# A nanobody against an arthropod palmitoyl-protein hydrolase

The nanobody covered a mixed surface on its target, an arthropod palmitoyl-protein hydrolase: hydrophobic loops, an acidic stretch running into a helix, and a loop offering serines and backbone groups for hydrogen bonding. All structures and outcomes here were computed, and none was verified by measurement.

Target sequence: MAPGSNNVVIDAKDGNHTATIIFLHGLGDTGHGWAETFAAIKPSYCKLICPTAPAQPVTLNAGMIMPSWFDLMTLTHNGPEDAEGIAKASQSIIKIIEEEMSKHNIPAERILLGGFSQGGALSLHTGLRYSKPLAGILAFSCWLPLHKDYPDAFVQGNKEVPVLQCHGEADPLVPKMWGNMTADILKGFLKTFEFKVYRGMGHSSCNEELRDAAAFISKSLPPL

Starting nanobody: EVQLVESGGGLVQAGGSLRLSCAASGFTGRILTAYWYRQAPGKEREWVAAILGESVTFYADSVKGRFTISRDNSKNTVYLQMNSLKPEDTAVYYCNVDYLGRDGPRRNYWGQGTQVTVSS

Co-folded model of the target and the binder:
């Protein structure tokens, strides 16, 4: 599959494609932002897809046009959310998942979905509501959008999905408290869930987080 | 190797202004996100400002309206313009950046810090 102009696809090594990782960037970034990071830690049999969000006006930033999965009105716990935009973005990610299944014969159980910040939020939203069992969800420095919909919105066909949620203790943009609240909700209904907090990390990543992500990927997507 | 060097600190009277710089060297790629933090003696390091991408900015409440974060991609440099300085702004100021190398993984770096002292 050839990538689009801003989308990044890194193929499995030697054509041995038995799993796919989809990783979603944060506000104002592109698919290039995390591609090399995950290329360095992914198993060789995993294809990596880092899509780029469409450019759209972002209310939080005075309507400035930038890559964004959905609109952000505030960075407050109970502020308004762009439910329609979240749903639309989620459908575009599901389309990527289903193309991997139909065109590349990768079953849902071999597809791992993750993201950072806004992309992490979209990964949780999409993965928890998806009708088939995914290999896992990797949620970096994010929150659970439309959190009052849960547990009812959690789809039983994906009830065993493992989730690794990672957060910086010193995150000034998505405060750790939002991560804590997300984790409290998720552990109420997920069977396989881990929440890790990294001391001294802000709204960023660190080597310890990436080692934990690599271990999670290897466990969730073992070699065939 | 990538290094970050802060400069522009010093002694200034209350009500005055300083402009801090955070210059990146050893870069073959680009800064994705940059932050300013500060640490006063005996206190924990606190976040001051952030710039995501080219223009999405955020500020701690204590500095809103007085401080402005910016960047100049041609110089690979991040700035903090500090106006209307108060004695409680006295601290070592640190920059922190997420860096995307041309062919490498995303990495986070801290600078060494620059002292800002605001006299009453």
């Amino acid at each position: 599959m050839a990538p689009g102009s801003n989308n990044v696809v890194i193929d499995a090594k030697d054509g041995n494609h038995t799993a796919t990782i989809i990783f979603l960037h944060g506000l104002g970034d592109t698919g290039h932002g995390w591609a090399e990071t995950f290329a360095a830690i992914k198993p060789s049999y995993c294809k990596l897809i880092c899509p780029t969000a469409p450019a759209q006006p972002v209310t939080l930033n005075a309507g400035m046009i930038m890559p964004s999965w959905f609109d952000l009105m505030t960075l407050t716990h109970n502020g308004p959310e762009d439910a329609e935009g979240i749903a639309k973005a989620s459908q575009s990610i599901i389309k990527i998942i289903e193309e991997e299944m139909s065109k590349h014969n990768i079953p849902a159980e071999r597809i791992l979905l993750g993201g950072f910040s806004q992309g992490g939020a979209l990964s949780l939203h999409t993965g928890l509501r998806y009708s088939k069992p995914l290999a896992g969800i990797l949620a970096f420095s994010c929150w659970l959008p439309l959190h009052k919909d849960y547990p009812d919105a959690f789809v039983q066909g994906n009830k065993e999905v493992p989730v690794l949620q990672c957060h910086g203790e010193a995150d000034p943009l998505v405060p750790k408290m939002w991560g804590n609240m997300t984790a409290d909700i998720l552990k109420g209904f997920l069977k396989t869930f881990e929440f890790k907090v990294y001391r001294g990390m802000g709204h960023s990543s660190c080597n310890e987080e990436l080692r934990d992500a690599a271990a999670f990927i290897s466990k969730s997507l073992p070699p065939l | 190797e990538v290094q970050l060097v802060e400069s522009g600190g010093g002694l200034v009277q209350a009500g005055g202004s300083l402009r801090l710089s955070c210059a990146a060297s050893g870069f073959t790629g680009r800064i994705l996100t940059a932050y300013w933090y500060r640490q006063a003696p005996g206190k924990e390091r606190e976040w001051v400002a952030a710039i995501l991408g080219e223009s999405v900015t955020f500020y701690a409440d204590s500095v809103k309206g007085r401080f402005t974060i910016s960047r100049d991609n041609s110089k690979n440099t991040v700035y903090l313009q500090m106006n209307s300085l108060k004695p409680e702004d006295t601290a070592v100021y640190y920059c922190n950046v997420d860096y995307l190398g041309r062919d490498g993984p995303r990495r986070n770096y801290w600078g060494q810090g620059t002292q800002v002292t605001v006299s009453s």

Numbering is sequential along each chain, and residues belong to the nanobody unless assigned to the target.

## Across the three binding loops

Predicted binding after L32R+F58L+R107G was greatly reduced. Phe58 in CDR2 had rested against target Leu60, Leu75 and Leu173, while Leu32 in CDR1 and Arg107 in CDR3 only grazed the surface. The variant could not be placed reliably, perhaps because it lacked the aromatic ring. The starting design remained the current lead.

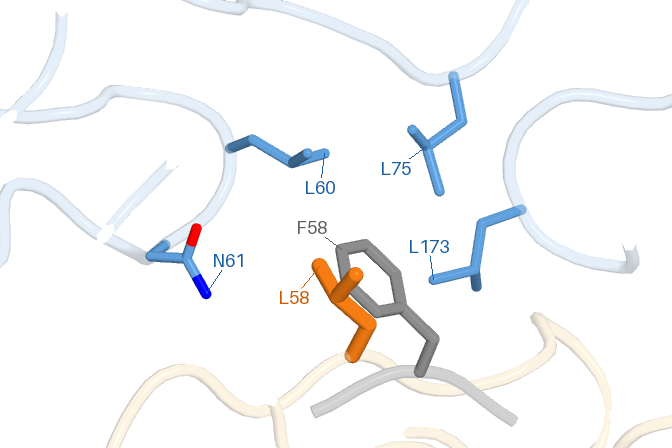
F58L beside target Leu60, Leu75 and Leu173, with the old side chain gray, the new one orange and target residues blue. Dashes in these pictures mark polar contacts in a single prediction; the description keeps to bonds found in a majority of the models.

After L32R+P105L, the nanobody was predicted to bind tighter, and this became the current lead. Arg32 formed a salt bridge with target Asp29, taking over from Arg106, and Arg30 paired with target Glu36. In CDR3, Leu105 gave up proline's packing against target Thr37. Better charge matching may explain the gain, though neither substitution was tested alone.

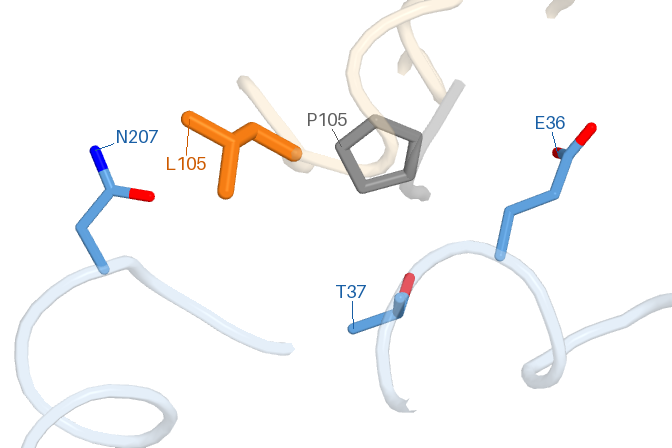
P105L with target Glu36, Thr37 and Asn207.

Upon T33S+E54N+L100K+R107G, the modelled complex formed more readily, and all four were kept. Where Leu100 in CDR3 had skimmed the helix, Lys100 hydrogen-bonded to the backbone of target His32 and Gly33 and replaced Arg30 as the partner of target Glu36. Lysine's long, positive side chain plausibly suited this acidic edge. Ser33 and Asn54 made no lasting contact and Gly107 only light ones, while framework Tyr37 engaged target Ala170 and Pro172.

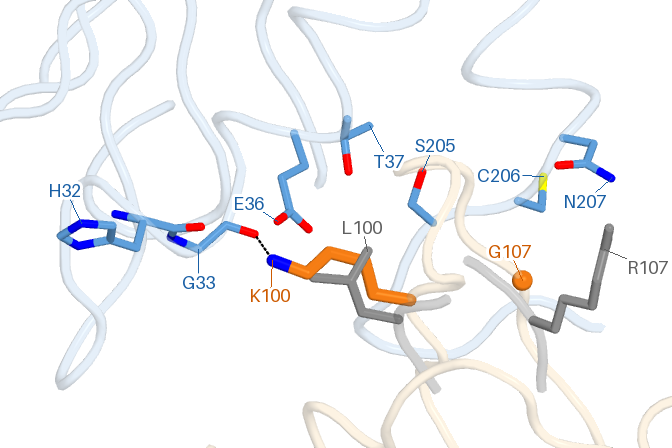
L100K+R107G with target His32, Gly33, Glu36 and Ser205.

## CDR2 and the hydrophobic patch

Predicted binding after F58D fell sharply, and the substitution was dropped. Phe58 had lain among target Leu60, Asn61, Leu75 and Leu173, but with aspartate no dependable arrangement emerged. A short, charged side chain probably left this patch unfilled and was costly to pull out of water.

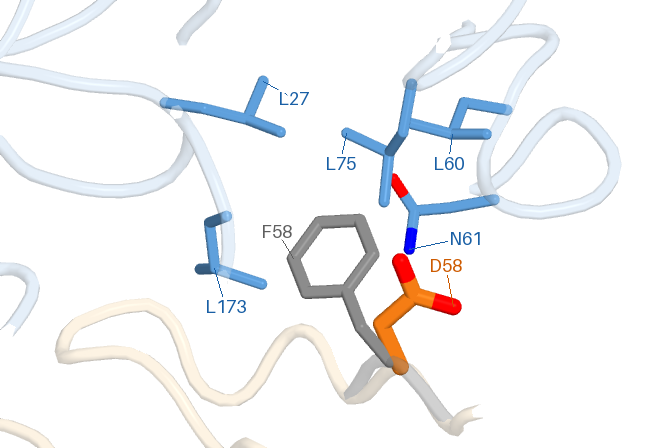
F58D overlaid on the earlier design's pose, with target Leu60, Leu75 and Leu173.

After F58Y+G107F, the nanobody was expected to bind about as before, so the current lead stood. Tyr58 preserved the ring's packing and added a hydrogen bond to target Asn61, while Phe107 settled against target Asn207. Tyrosine appeared to be tolerated, but the extra contacts brought no net benefit.

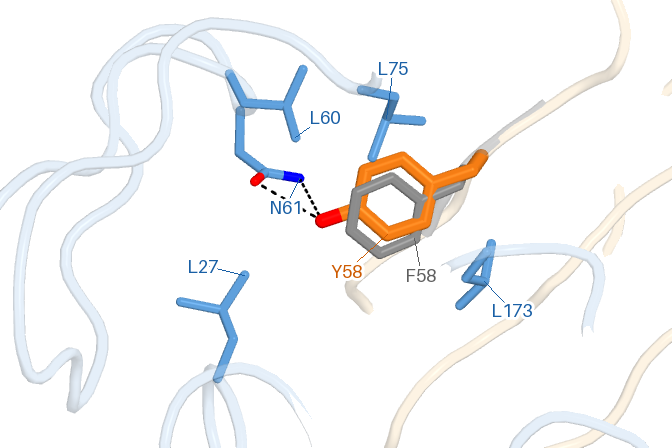
F58Y with target Leu60, Asn61, Leu75 and Leu173.

Upon G53P, the complex was predicted to form more readily, and the proline was carried forward. Gly53 had made no persistent contact, whereas Pro53 lay against target Asp29 and neighbouring Asn54 now met target Gly28. Proline also restricts the backbone, so it may have held CDR2 in a suitable shape.

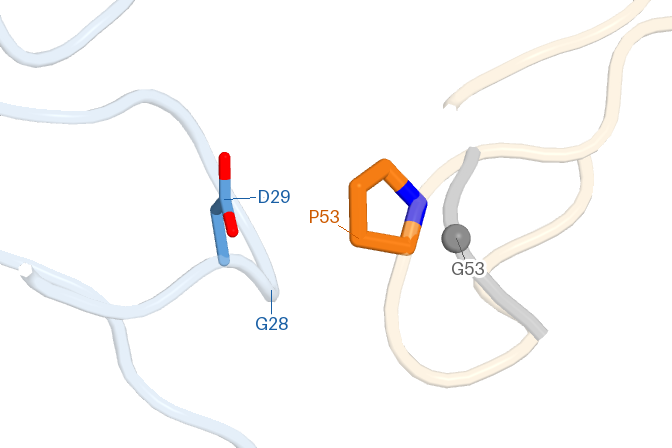
G53P with target Gly28 and Asp29.

Computed binding after A50I+F58L was reduced, and neither was kept. Ile50 touched target Leu173 as alanine had, but Leu58 lost the ring's contacts with target Leu27, Leu75 and Leu173. Tyr35 also slipped off target Pro172 and Leu173. Hydrophobicity alone seemed insufficient at position 58, although crowding by Ile50 could have contributed.

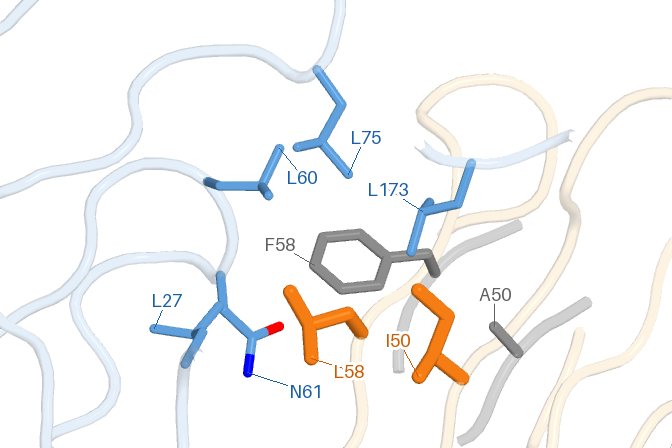
A50I+F58L with target Leu27, Leu60, Leu75 and Leu173.

After L52I+S55N+Y99W, the nanobody was predicted to bind tighter, and the variant became the current lead. Ile52 packed against target Leu27, where leucine had met target Leu173. Elsewhere, Val56 reached target Met64 and Arg106 reached target Leu210. Positions 55 and 99 had no stable contact before or after, so the gain may reflect hydrophobic repacking or indirect effects on loop shape.

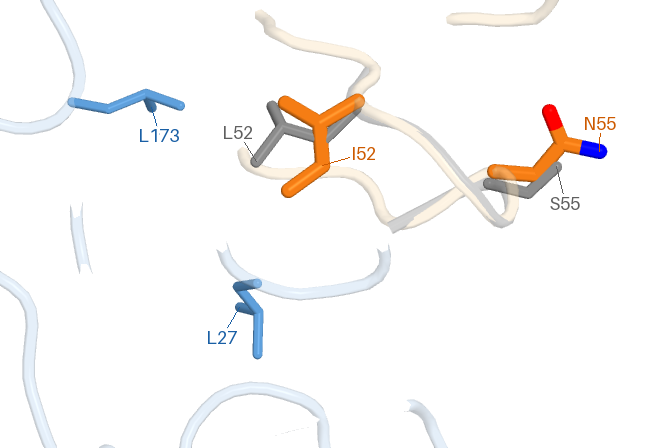
L52I+S55N with target Leu27 and Leu173.

## Along the target's histidine and serine loop

Upon Y35W+T57S, the modelled complex formed less readily, and the pair was set aside. In CDR1, Trp35 retained tyrosine's packing against target Pro172, Leu173 and His203 but lost its hydrogen bond to that histidine's backbone. Position 57 lost its backbone hydrogen bond to target Asn61. The bulkier ring may have fitted poorly, though its effect was not isolated.

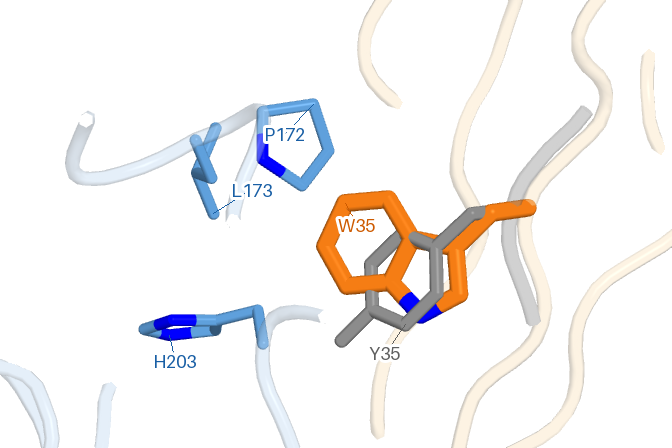
Y35W with target Pro172, Leu173 and His203.

Predicted binding after N108D was essentially unchanged, and Asn108 stayed in CDR3. Aspartate reproduced its contacts with target Met201, Gly202, Ser204 and Ser205, although Asp98 lost its hydrogen bond to target Ser204. Shape seemed to matter more than charge between these similarly sized residues.

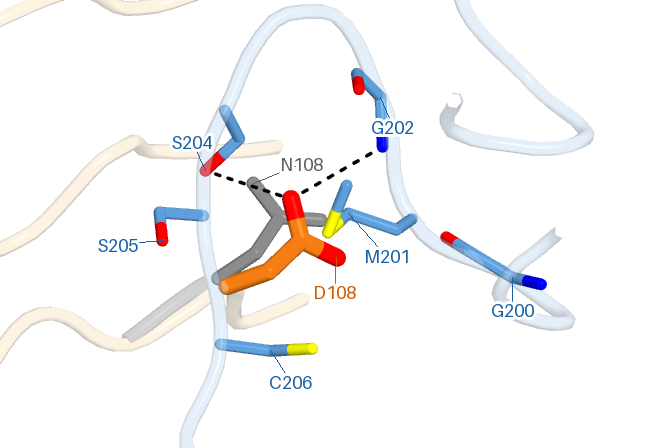
N108D with target Met201, Gly202, Ser204 and Ser205.

## The acidic edge and its neighbours

After Y35R+N54G+V56I+K100G, the nanobody was expected to bind far more loosely, and the current lead stood. No trustworthy pose was found, so the cause remained uncertain. Arg35 would bring charge to the ring's largely nonpolar site, and Gly100 could not retain lysine's salt bridge with target Glu36. The CDR2 substitutions altered residues that had touched target Gly28, Met64 and Met66.

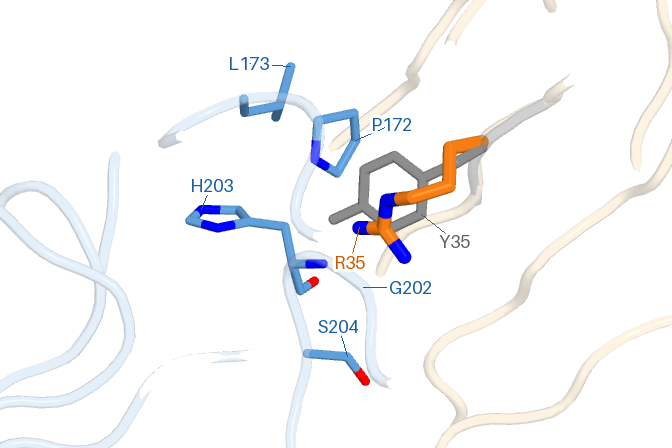
Y35R overlaid on the earlier design's pose, with target Pro172, Leu173 and His203.

Upon R32L+N54D+V56I+L105A, the computed complex formed much less readily, and all were discarded. Leu32 lost the salt bridge with target Asp29, Ile56 held target Met66 but not Met64, and Ala105 no longer reached target Leu210. Asp54 only brushed target Gly28, and its charge may have been repelled by target Asp29 next door.

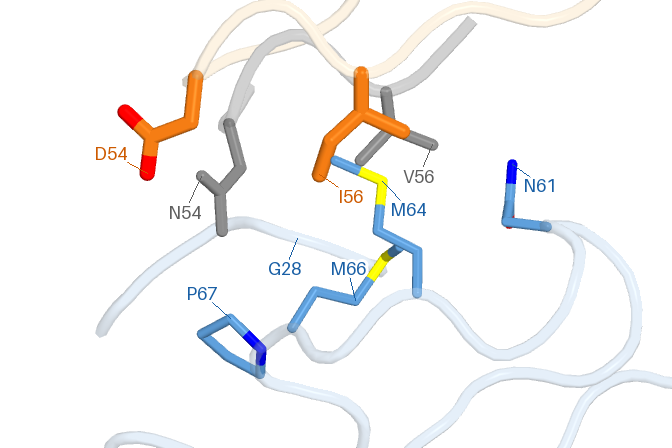
N54D+V56I with target Gly28, Met64 and Met66.

## Where CDR1 and CDR3 meet the target

Predicted binding after Y35F+N54D+N96H+D98E was greatly reduced, leaving the current lead in place. Phe35 lost the hydrogen bond to target His203 and the packing against target Leu173. The longer Glu98 traded a hydrogen bond with target Ser204 for one with the backbone of target Ser205, while His96 stayed peripheral. CDR2 loosened around target Leu27, Gly28 and Asp29, as in the previous variant, casting suspicion on their shared N54D.

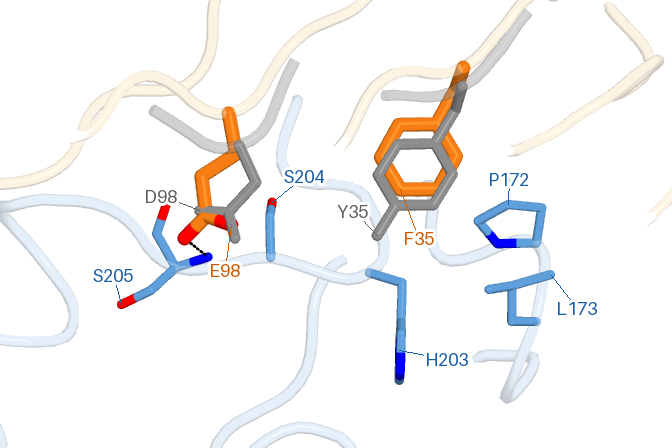
Y35F+D98E with target Pro172, His203, Ser204 and Ser205.

After D98Y+R106K, the nanobody was predicted to bind much more loosely, and neither was retained. Tyr98 packed against target Ser204 and Ser205 without aspartate's hydrogen bond. Lys106 kept most of arginine's contacts but missed target Leu210. Further losses at Ile52, Val56 and Asn108 suggested that the nanobody had shifted, possibly to accommodate the large tyrosine.

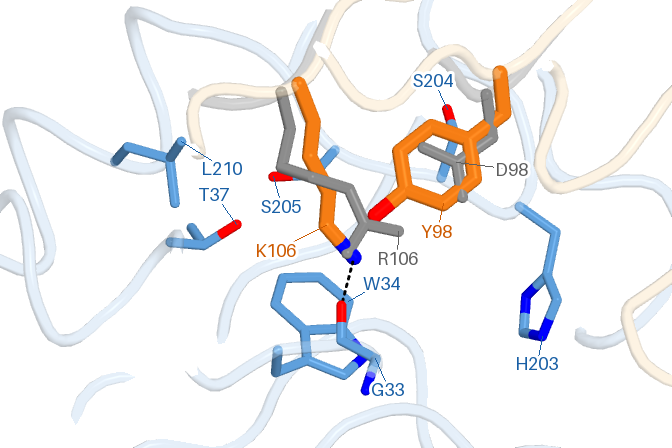
D98Y+R106K with target Trp34, Thr37, Ser204 and Leu210.

Upon Y35W+N96E+D103L, the modelled complex formed far less readily, and the variant was dropped. It had no convincing placement, so contacts could not explain the result. Asn96 and Asp103 had only skirted the target, whereas Tyr35 had been well packed. Tryptophan there was again a suspect, without proof.

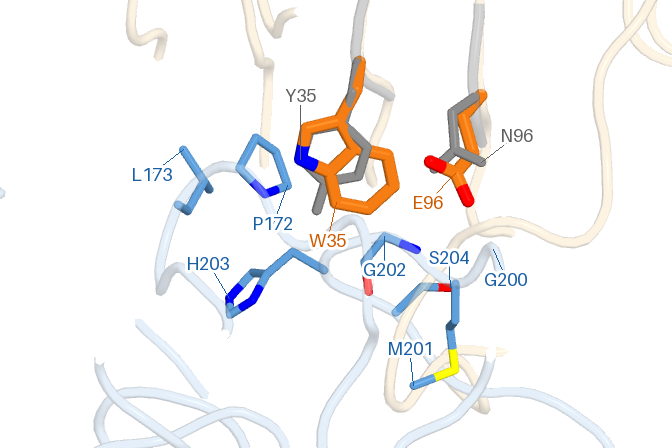
Y35W+N96E overlaid on the earlier design's pose, with target Pro172, Gly200, Gly202 and His203.

Computed binding after Y35T+T57L was about the same, and the current lead was kept. Thr35 touched only target Pro172, and the hydrogen bonds to target His203 and Asn61 disappeared. A new bond from Asn54 to the backbone of target Gly28 may have compensated. Neither lost bond therefore seemed essential, which pointed to excess bulk as a possible problem with Trp35.

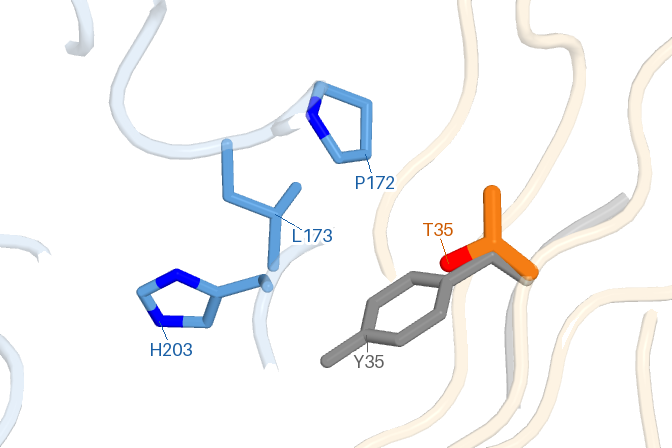
Y35T with target Pro172, Leu173 and His203.

## The interface as a whole

The best design carried L32R+T33S+L52I+P105L together with G53P+E54N+S55N+Y99W+L100K+R107G, and was predicted to bind far better than the start.

Final nanobody: EVQLVESGGGLVQAGGSLRLSCAASGFTGRIRSAYWYRQAPGKEREWVAAIIPNNVTFYADSVKGRFTISRDNSKNTVYLQMNSLKPEDTAVYYCNVDWKGRDGLRGNYWGQGTQVTVSS

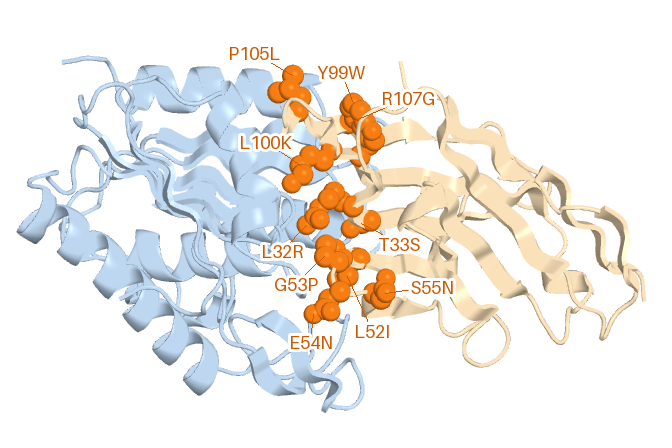
The final complex, with the target pale blue, the nanobody pale orange and side chains differing from the start as orange spheres.

The predictions favored an aromatic ring, phenylalanine or tyrosine, at position 58 against the target's leucine patch, supported by nonpolar Trp47, Ala50, Ile52 and Val56. At the acidic edge, they favored proline at 53 and designs with positive side chains at 32 and 100. Compact polar residues at 98 and 108 suited the loop around target Ser204, while Arg106 spanned that loop and the nearby helices.

The clearest thing to avoid was aspartate at 58. Leucine at 58, aspartate at 54, isoleucine at 56, larger residues at 98, and tryptophan, arginine or phenylalanine at 35 appeared only in designs predicted to be weaker, but always alongside other substitutions, so those cautions remain tentative.